Client: My target is a bacterial GDP-mannose pyrophosphatase, or possibly one domain of it: MKYKSIEKVHQGKFISRYNIEYETVSGRGKTYEMISRNPNITNYDELRGGRVDAVVMILHDESNEQILLSREFRMATGEWVYNFPAGLIDSGEDAASAAERELREETGLKLTRIDEIWFESYSAVGFSNEKNIVIEGKAAGEIKPSDSEMEEIEAYWYTKAEIRALLKVARFAARTQAYCVLWSRE

The starting minibinder is: MSAEEEARLVEEVLARAGLDEAPFLSPEDKRRLAEKMRRALLAVDGGSGEVNAFFEEAFRVGEEAGDLDIAHELMWRYFKAKHELRRLARR

What site does it cover?

Consultant: The site spans a target helix carrying E162, A165, L166 and V169, strands carrying R71, Y82, E154, Y156 and Y158, and nearby loops. The binder meets it with helix 4 and part of helix 3. All structures and binding changes here are computed predictions, not measurements. Each candidate is made from the best design so far, the reference, and compared with it.

Client: Does the Y78->T candidate gain or lose affinity compared with the start?

Consultant: It loses a great deal of predicted affinity. Binder Y78, on helix 4, only grazes target E162, yet with threonine the binder cannot be placed reliably. That contact hardly explains the loss; the ring may support the binder's own fold.

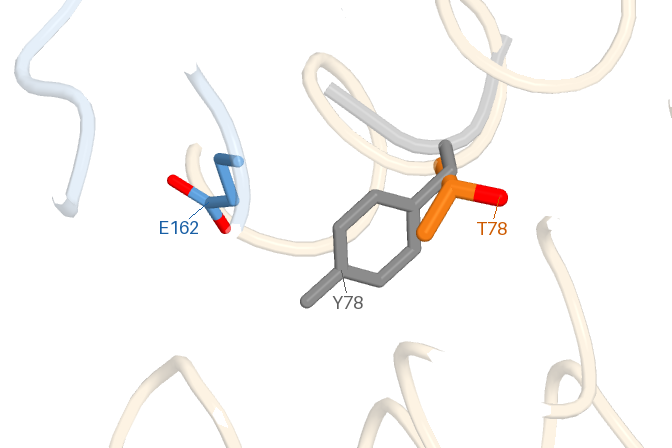
Y78->T near target E162, with the old side chain gray, the new one orange and target residues blue. Each close-up shows one of several predicted models, with close polar atoms joined by dashes; the text goes by what most predictions agree on, which may be fewer bonds.

Client: Would K80->R be a step backward?

Consultant: No, the prediction is more like standing still. Lysine on helix 4 rests against target Y156, whereas arginine forms a salt bridge with target E154. The trade appears even, and K80 stays.

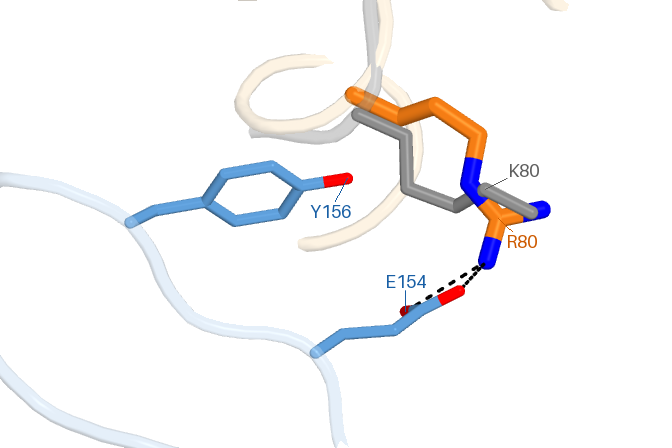
K80->R with target E154 and Y156.

Client: Where does M75->Q/K82->E land relative to the reference?

Consultant: Far below it, with no dependable predicted complex. On helix 4, M75 covers target A165 and V169, and K82 pairs with target E162. Putting a polar group on a nonpolar patch and reversing a charge could both hurt, but their effects cannot be separated.

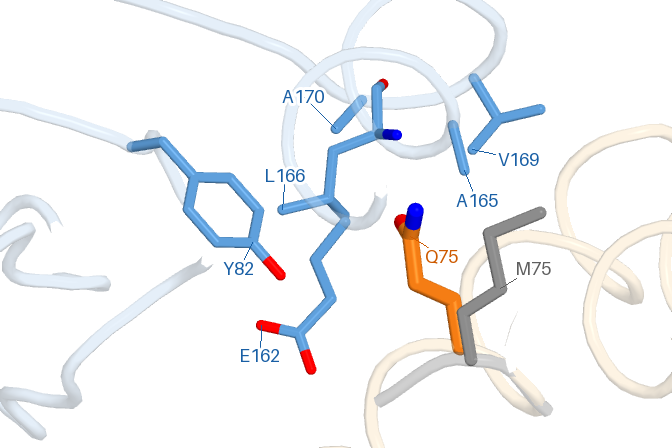
M75->Q laid onto the earlier design's pose, with target Y82, E162, A165, L166, V169 and A170.

Client: Does H72->E gain or lose affinity?

Consultant: It gains predicted affinity and becomes the reference. Histidine on helix 4 touches target R71, Y82 and V169, hydrogen bonding to Y82. Glutamate keeps that bond, lies against target Y82, V169 and A170, and adds a salt bridge to R71. The charge pairing probably outweighs the contacts lost elsewhere, from binder W76 to target Y82 and binder R86 to target Q66.

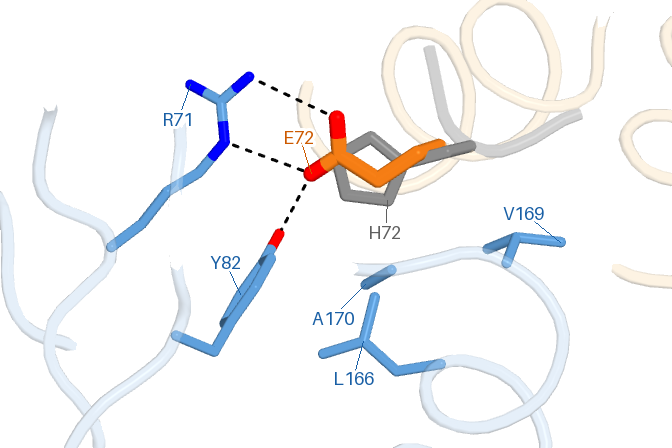
H72->E with target R71, Y82, L166, V169 and A170.

Client: Would E72->R set the binder back?

Consultant: Yes, predicted binding worsens, so E72 stays. Arginine hydrogen bonds to the backbone of target V169 but gives up target R71 and Y82. It also sits near target R171, where like charges probably repel.

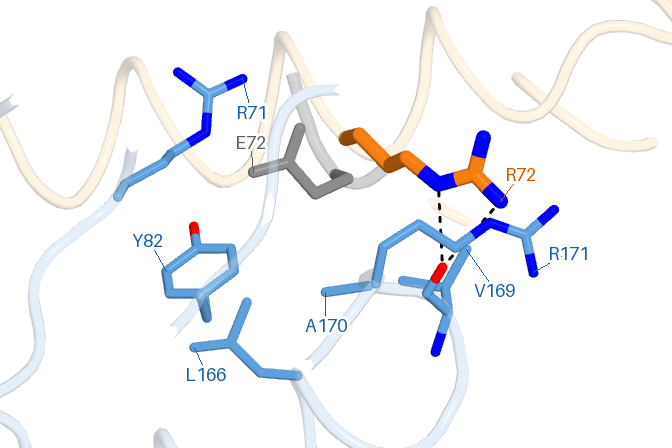
E72->R with target R71, Y82, V169 and R171.

Client: Where does W76->H land?

Consultant: Above the reference in predicted binding, so it is carried forward. Tryptophan on helix 4 leans on target R71, E154 and Y156. Histidine keeps the R71 contact and hydrogen bonds to E154, suggesting that a smaller polar ring suits this charged patch. Binder R87 also shifts from target P145 to E142.

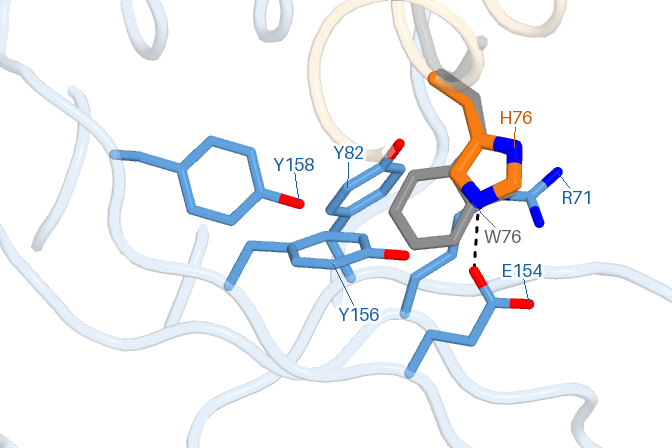
W76->H with target R71, Y82, E154, Y156 and Y158.

Client: Does R87->V gain or lose affinity?

Consultant: Neither; predicted affinity is conserved, and R87 stays. Both side chains touch target E142 from late in helix 4, so the positive charge seems dispensable here.

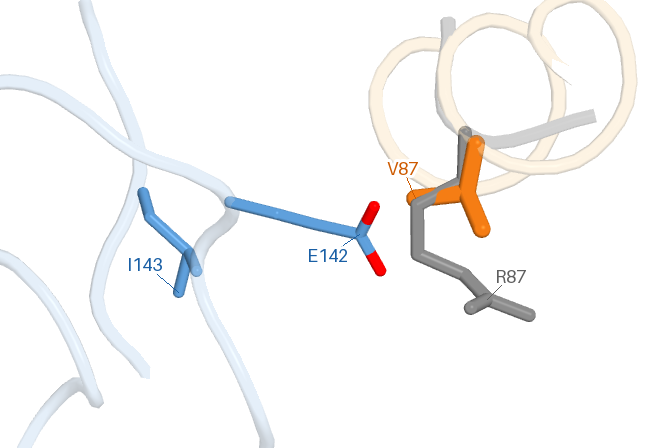
R87->V with target E142 and I143.

Client: Would E72->S be a step backward?

Consultant: Yes, modelled binding weakens. Serine still touches target V169, but it is short and uncharged, and the salt bridge to target R71 and hydrogen bond to target Y82 disappear. That likely accounts for the drop.

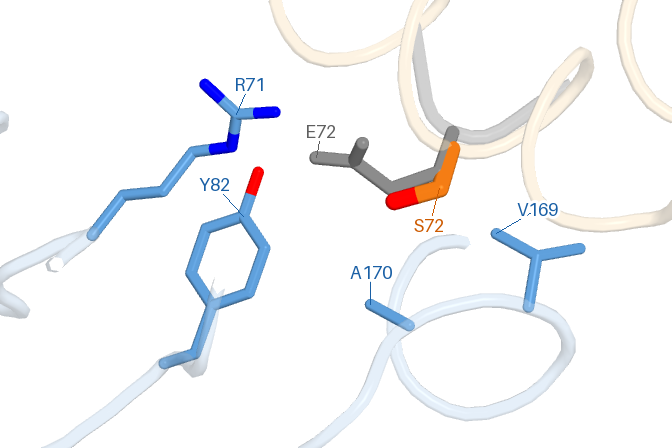
E72->S with target R71, Y82, V169 and A170.

Client: Where does S48->D stand against the reference?

Consultant: Above it in the predictions, and it takes over as reference. Serine on helix 3 has no steady target contact, while aspartate meets target A161. This small contact may help, though it does not show why a negative charge would.

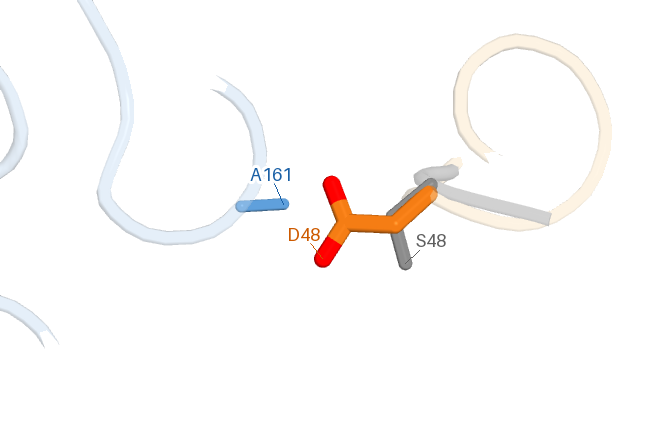
S48->D with target A161.

Client: Does M75->F raise or lower affinity?

Consultant: Neither; expected affinity holds, and M75 stays. Both residues cover target A165, L166 and V169, so this nonpolar patch seems to accept either a flexible chain or an aromatic ring.

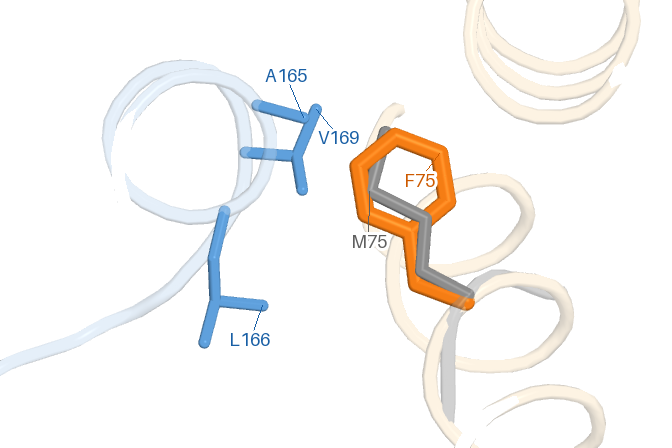
M75->F with target A165, L166 and V169.

Client: Would R90->A be a setback?

Consultant: No, predicted binding stays about level, and the reference is unchanged. Arginine at the end of helix 4 forms a salt bridge with target E142, while alanine makes no lasting contact. That bridge appears to add little, perhaps because water competes for it.

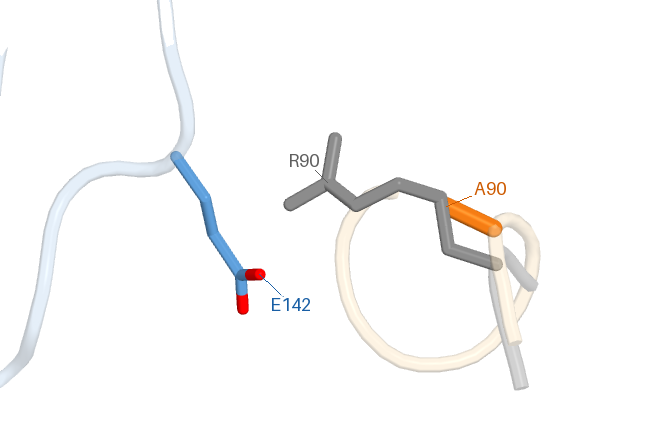
R90->A with target E142.

Client: Where does A71->W land?

Consultant: Far below the reference in predicted binding. Tryptophan touches target V169 from helix 4 as alanine does, but binder E72 loses V169 and binder F79 loses target Y156. The bulky ring probably keeps the helix from seating closely.

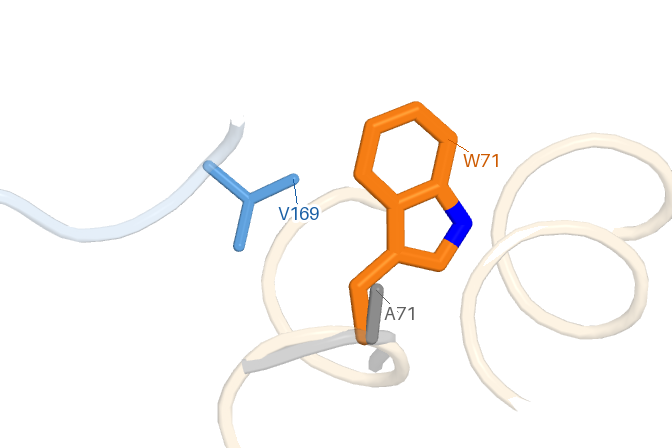
A71->W with target V169.

Client: Does E72->D gain or lose affinity?

Consultant: It loses predicted affinity heavily. Aspartate keeps the salt bridge to target R71 and the contact with target A170, but no longer reaches target Y82 or V169. Charge alone seems insufficient without glutamate's extra carbon. The contacts do not explain why this drop is steeper than serine's.

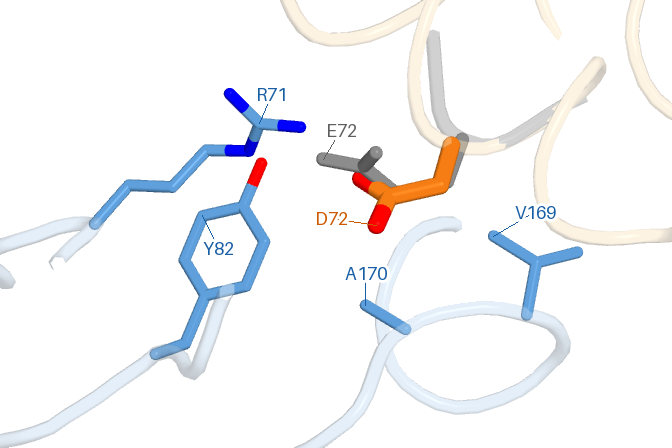
E72->D with target R71, Y82, V169 and A170.

Client: Would R90->Y be a step backward?

Consultant: No, computed binding hardly moves, and R90 stays. The salt bridge to target E142 goes with nothing steady in its place, and binder F79 slips off target Y156. As with alanine, position 90 looks tolerant.

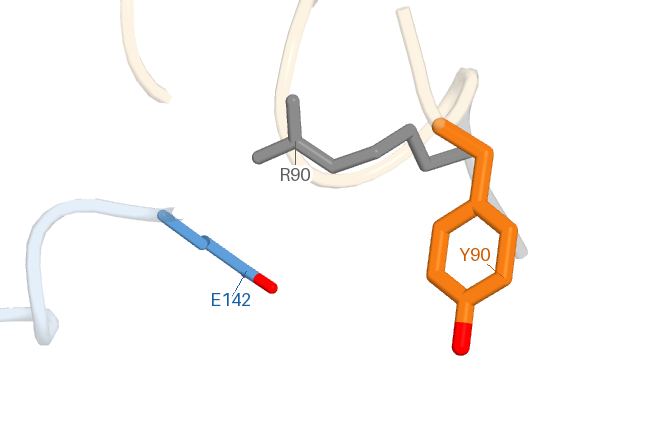
R90->Y with target E142.

Client: Where does E6->R/F55->L land?

Consultant: Above the reference in predicted binding, so both substitutions are carried forward. Position 6, on helix 1, has no steady target contact either way. Leucine on helix 3 meets target E162 and A165 just as phenylalanine does, while binder F79 loses target Y156. These contacts do not explain the gain, and neither substitution can be credited alone.

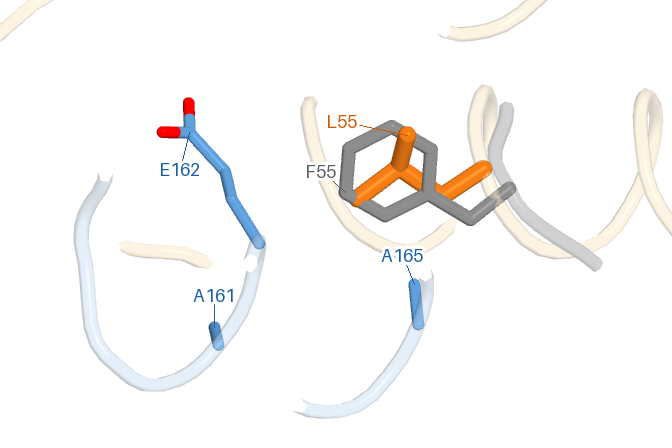
F55->L with target A161, E162 and A165.

Client: Does H83->F gain or lose affinity?

Consultant: Neither; modelled affinity is conserved, and H83 stays. Both rings lie against target I143 and Y156 from helix 4. Phenylalanine adds target P145, but binder R86 loses its hydrogen bond to target Q66, which is present in this reference. The changes may cancel.

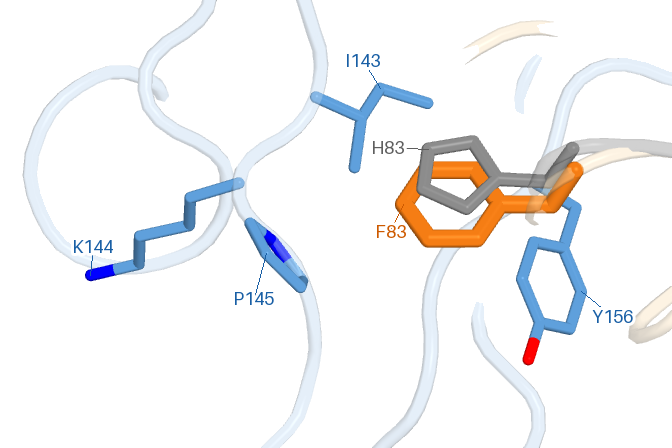
H83->F with target I143, K144, P145 and Y156.

Client: Would D29->Q set the binder back?

Consultant: No, it is predicted to stand still, and D29 stays. Neither residue engages the target steadily from helix 2, which fits the lack of effect.

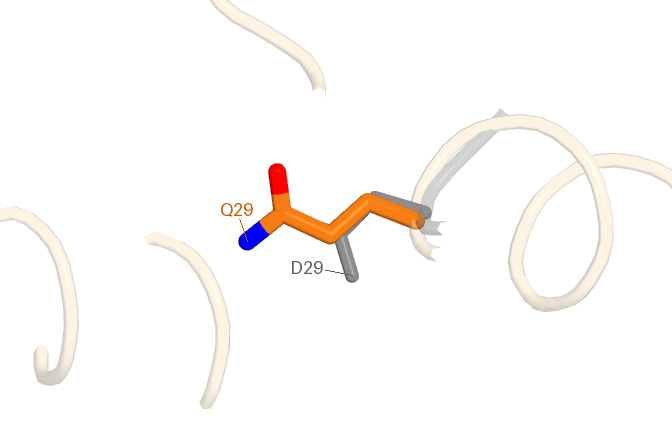
D29->Q, with no target residue close enough to be drawn.

Client: Where does E72->L/F79->D land?

Consultant: Far below the reference in predicted binding. Leucine keeps target V169 and A170 but cannot make glutamate's bonds to target R71 and Y82. On helix 4, F79 covers target Y158, E162 and L166; aspartate touches target Y156 and Y158 but leaves L166 and brings a like charge near E162. Other contacts shift too, and binder E73 loses its salt bridge to target R71. Either substitution could be costly, and their shares are unknown.

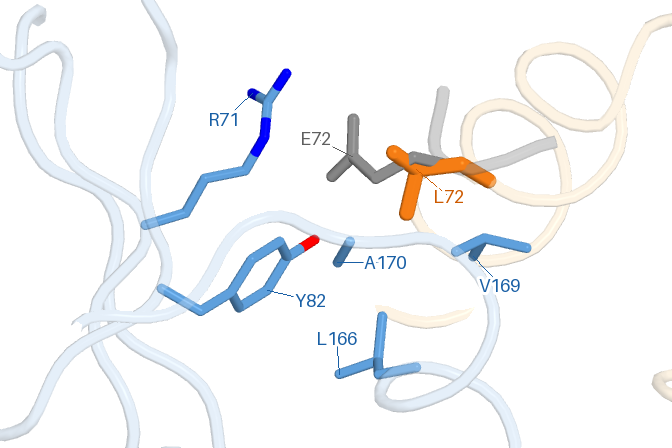
E72->L with target R71, Y82, L166, V169 and A170.

Client: Which design is best overall?

Consultant: The one carrying E6->R/S48->D/F55->L/H72->E/W76->H. Its predicted binding is far better than the start's, and its interface is modelled with confidence. Its sequence is: MSAEERARLVEEVLARAGLDEAPFLSPEDKRRLAEKMRRALLAVDGGDGEVNAFLEEAFRVGEEAGDLDIAEELMHRYFKAKHELRRLARR

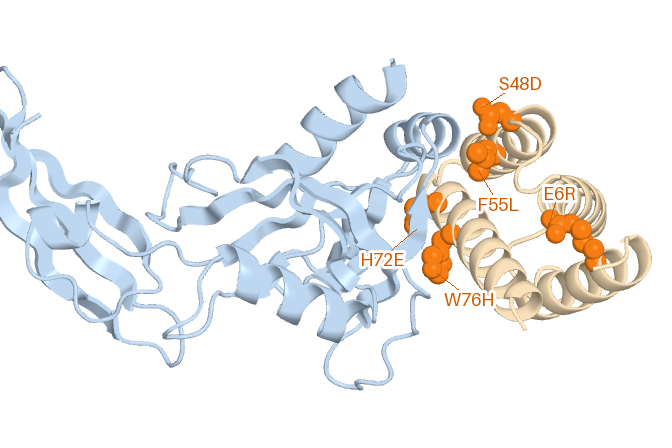
The whole final complex, with the target pale blue, the binder pale orange and side chains that differ from the start as orange spheres.

Client: What does this target want from a binder?

Consultant: The predictions favor a helix 4 that offers polar groups to the target's strands and nonpolar ones to its helix. The clearest preference is glutamate at binder position 72, with the charge for target R71 and the reach for target Y82. Histidine is favored over tryptophan at 76, facing target E154.

Against the target helix, the favored design has small A71, methionine at 75, where phenylalanine does as well, and aromatic F79, with K82 paired to target E162. The evidence for F79 and K82 comes only from contacts and paired substitutions. On helix 3, D48 is favored, while L55 is supported only together with R6. Binder positions 29, 80, 83, 87 and 90 tolerate the substitutions tried.

The predictions argue against tryptophan's bulk at 71, threonine in place of Y78, and a short or positive side chain at 72. Less certainly, they also disfavor a polar residue at 75 and acidic residues at 79 or 82, beside target E162.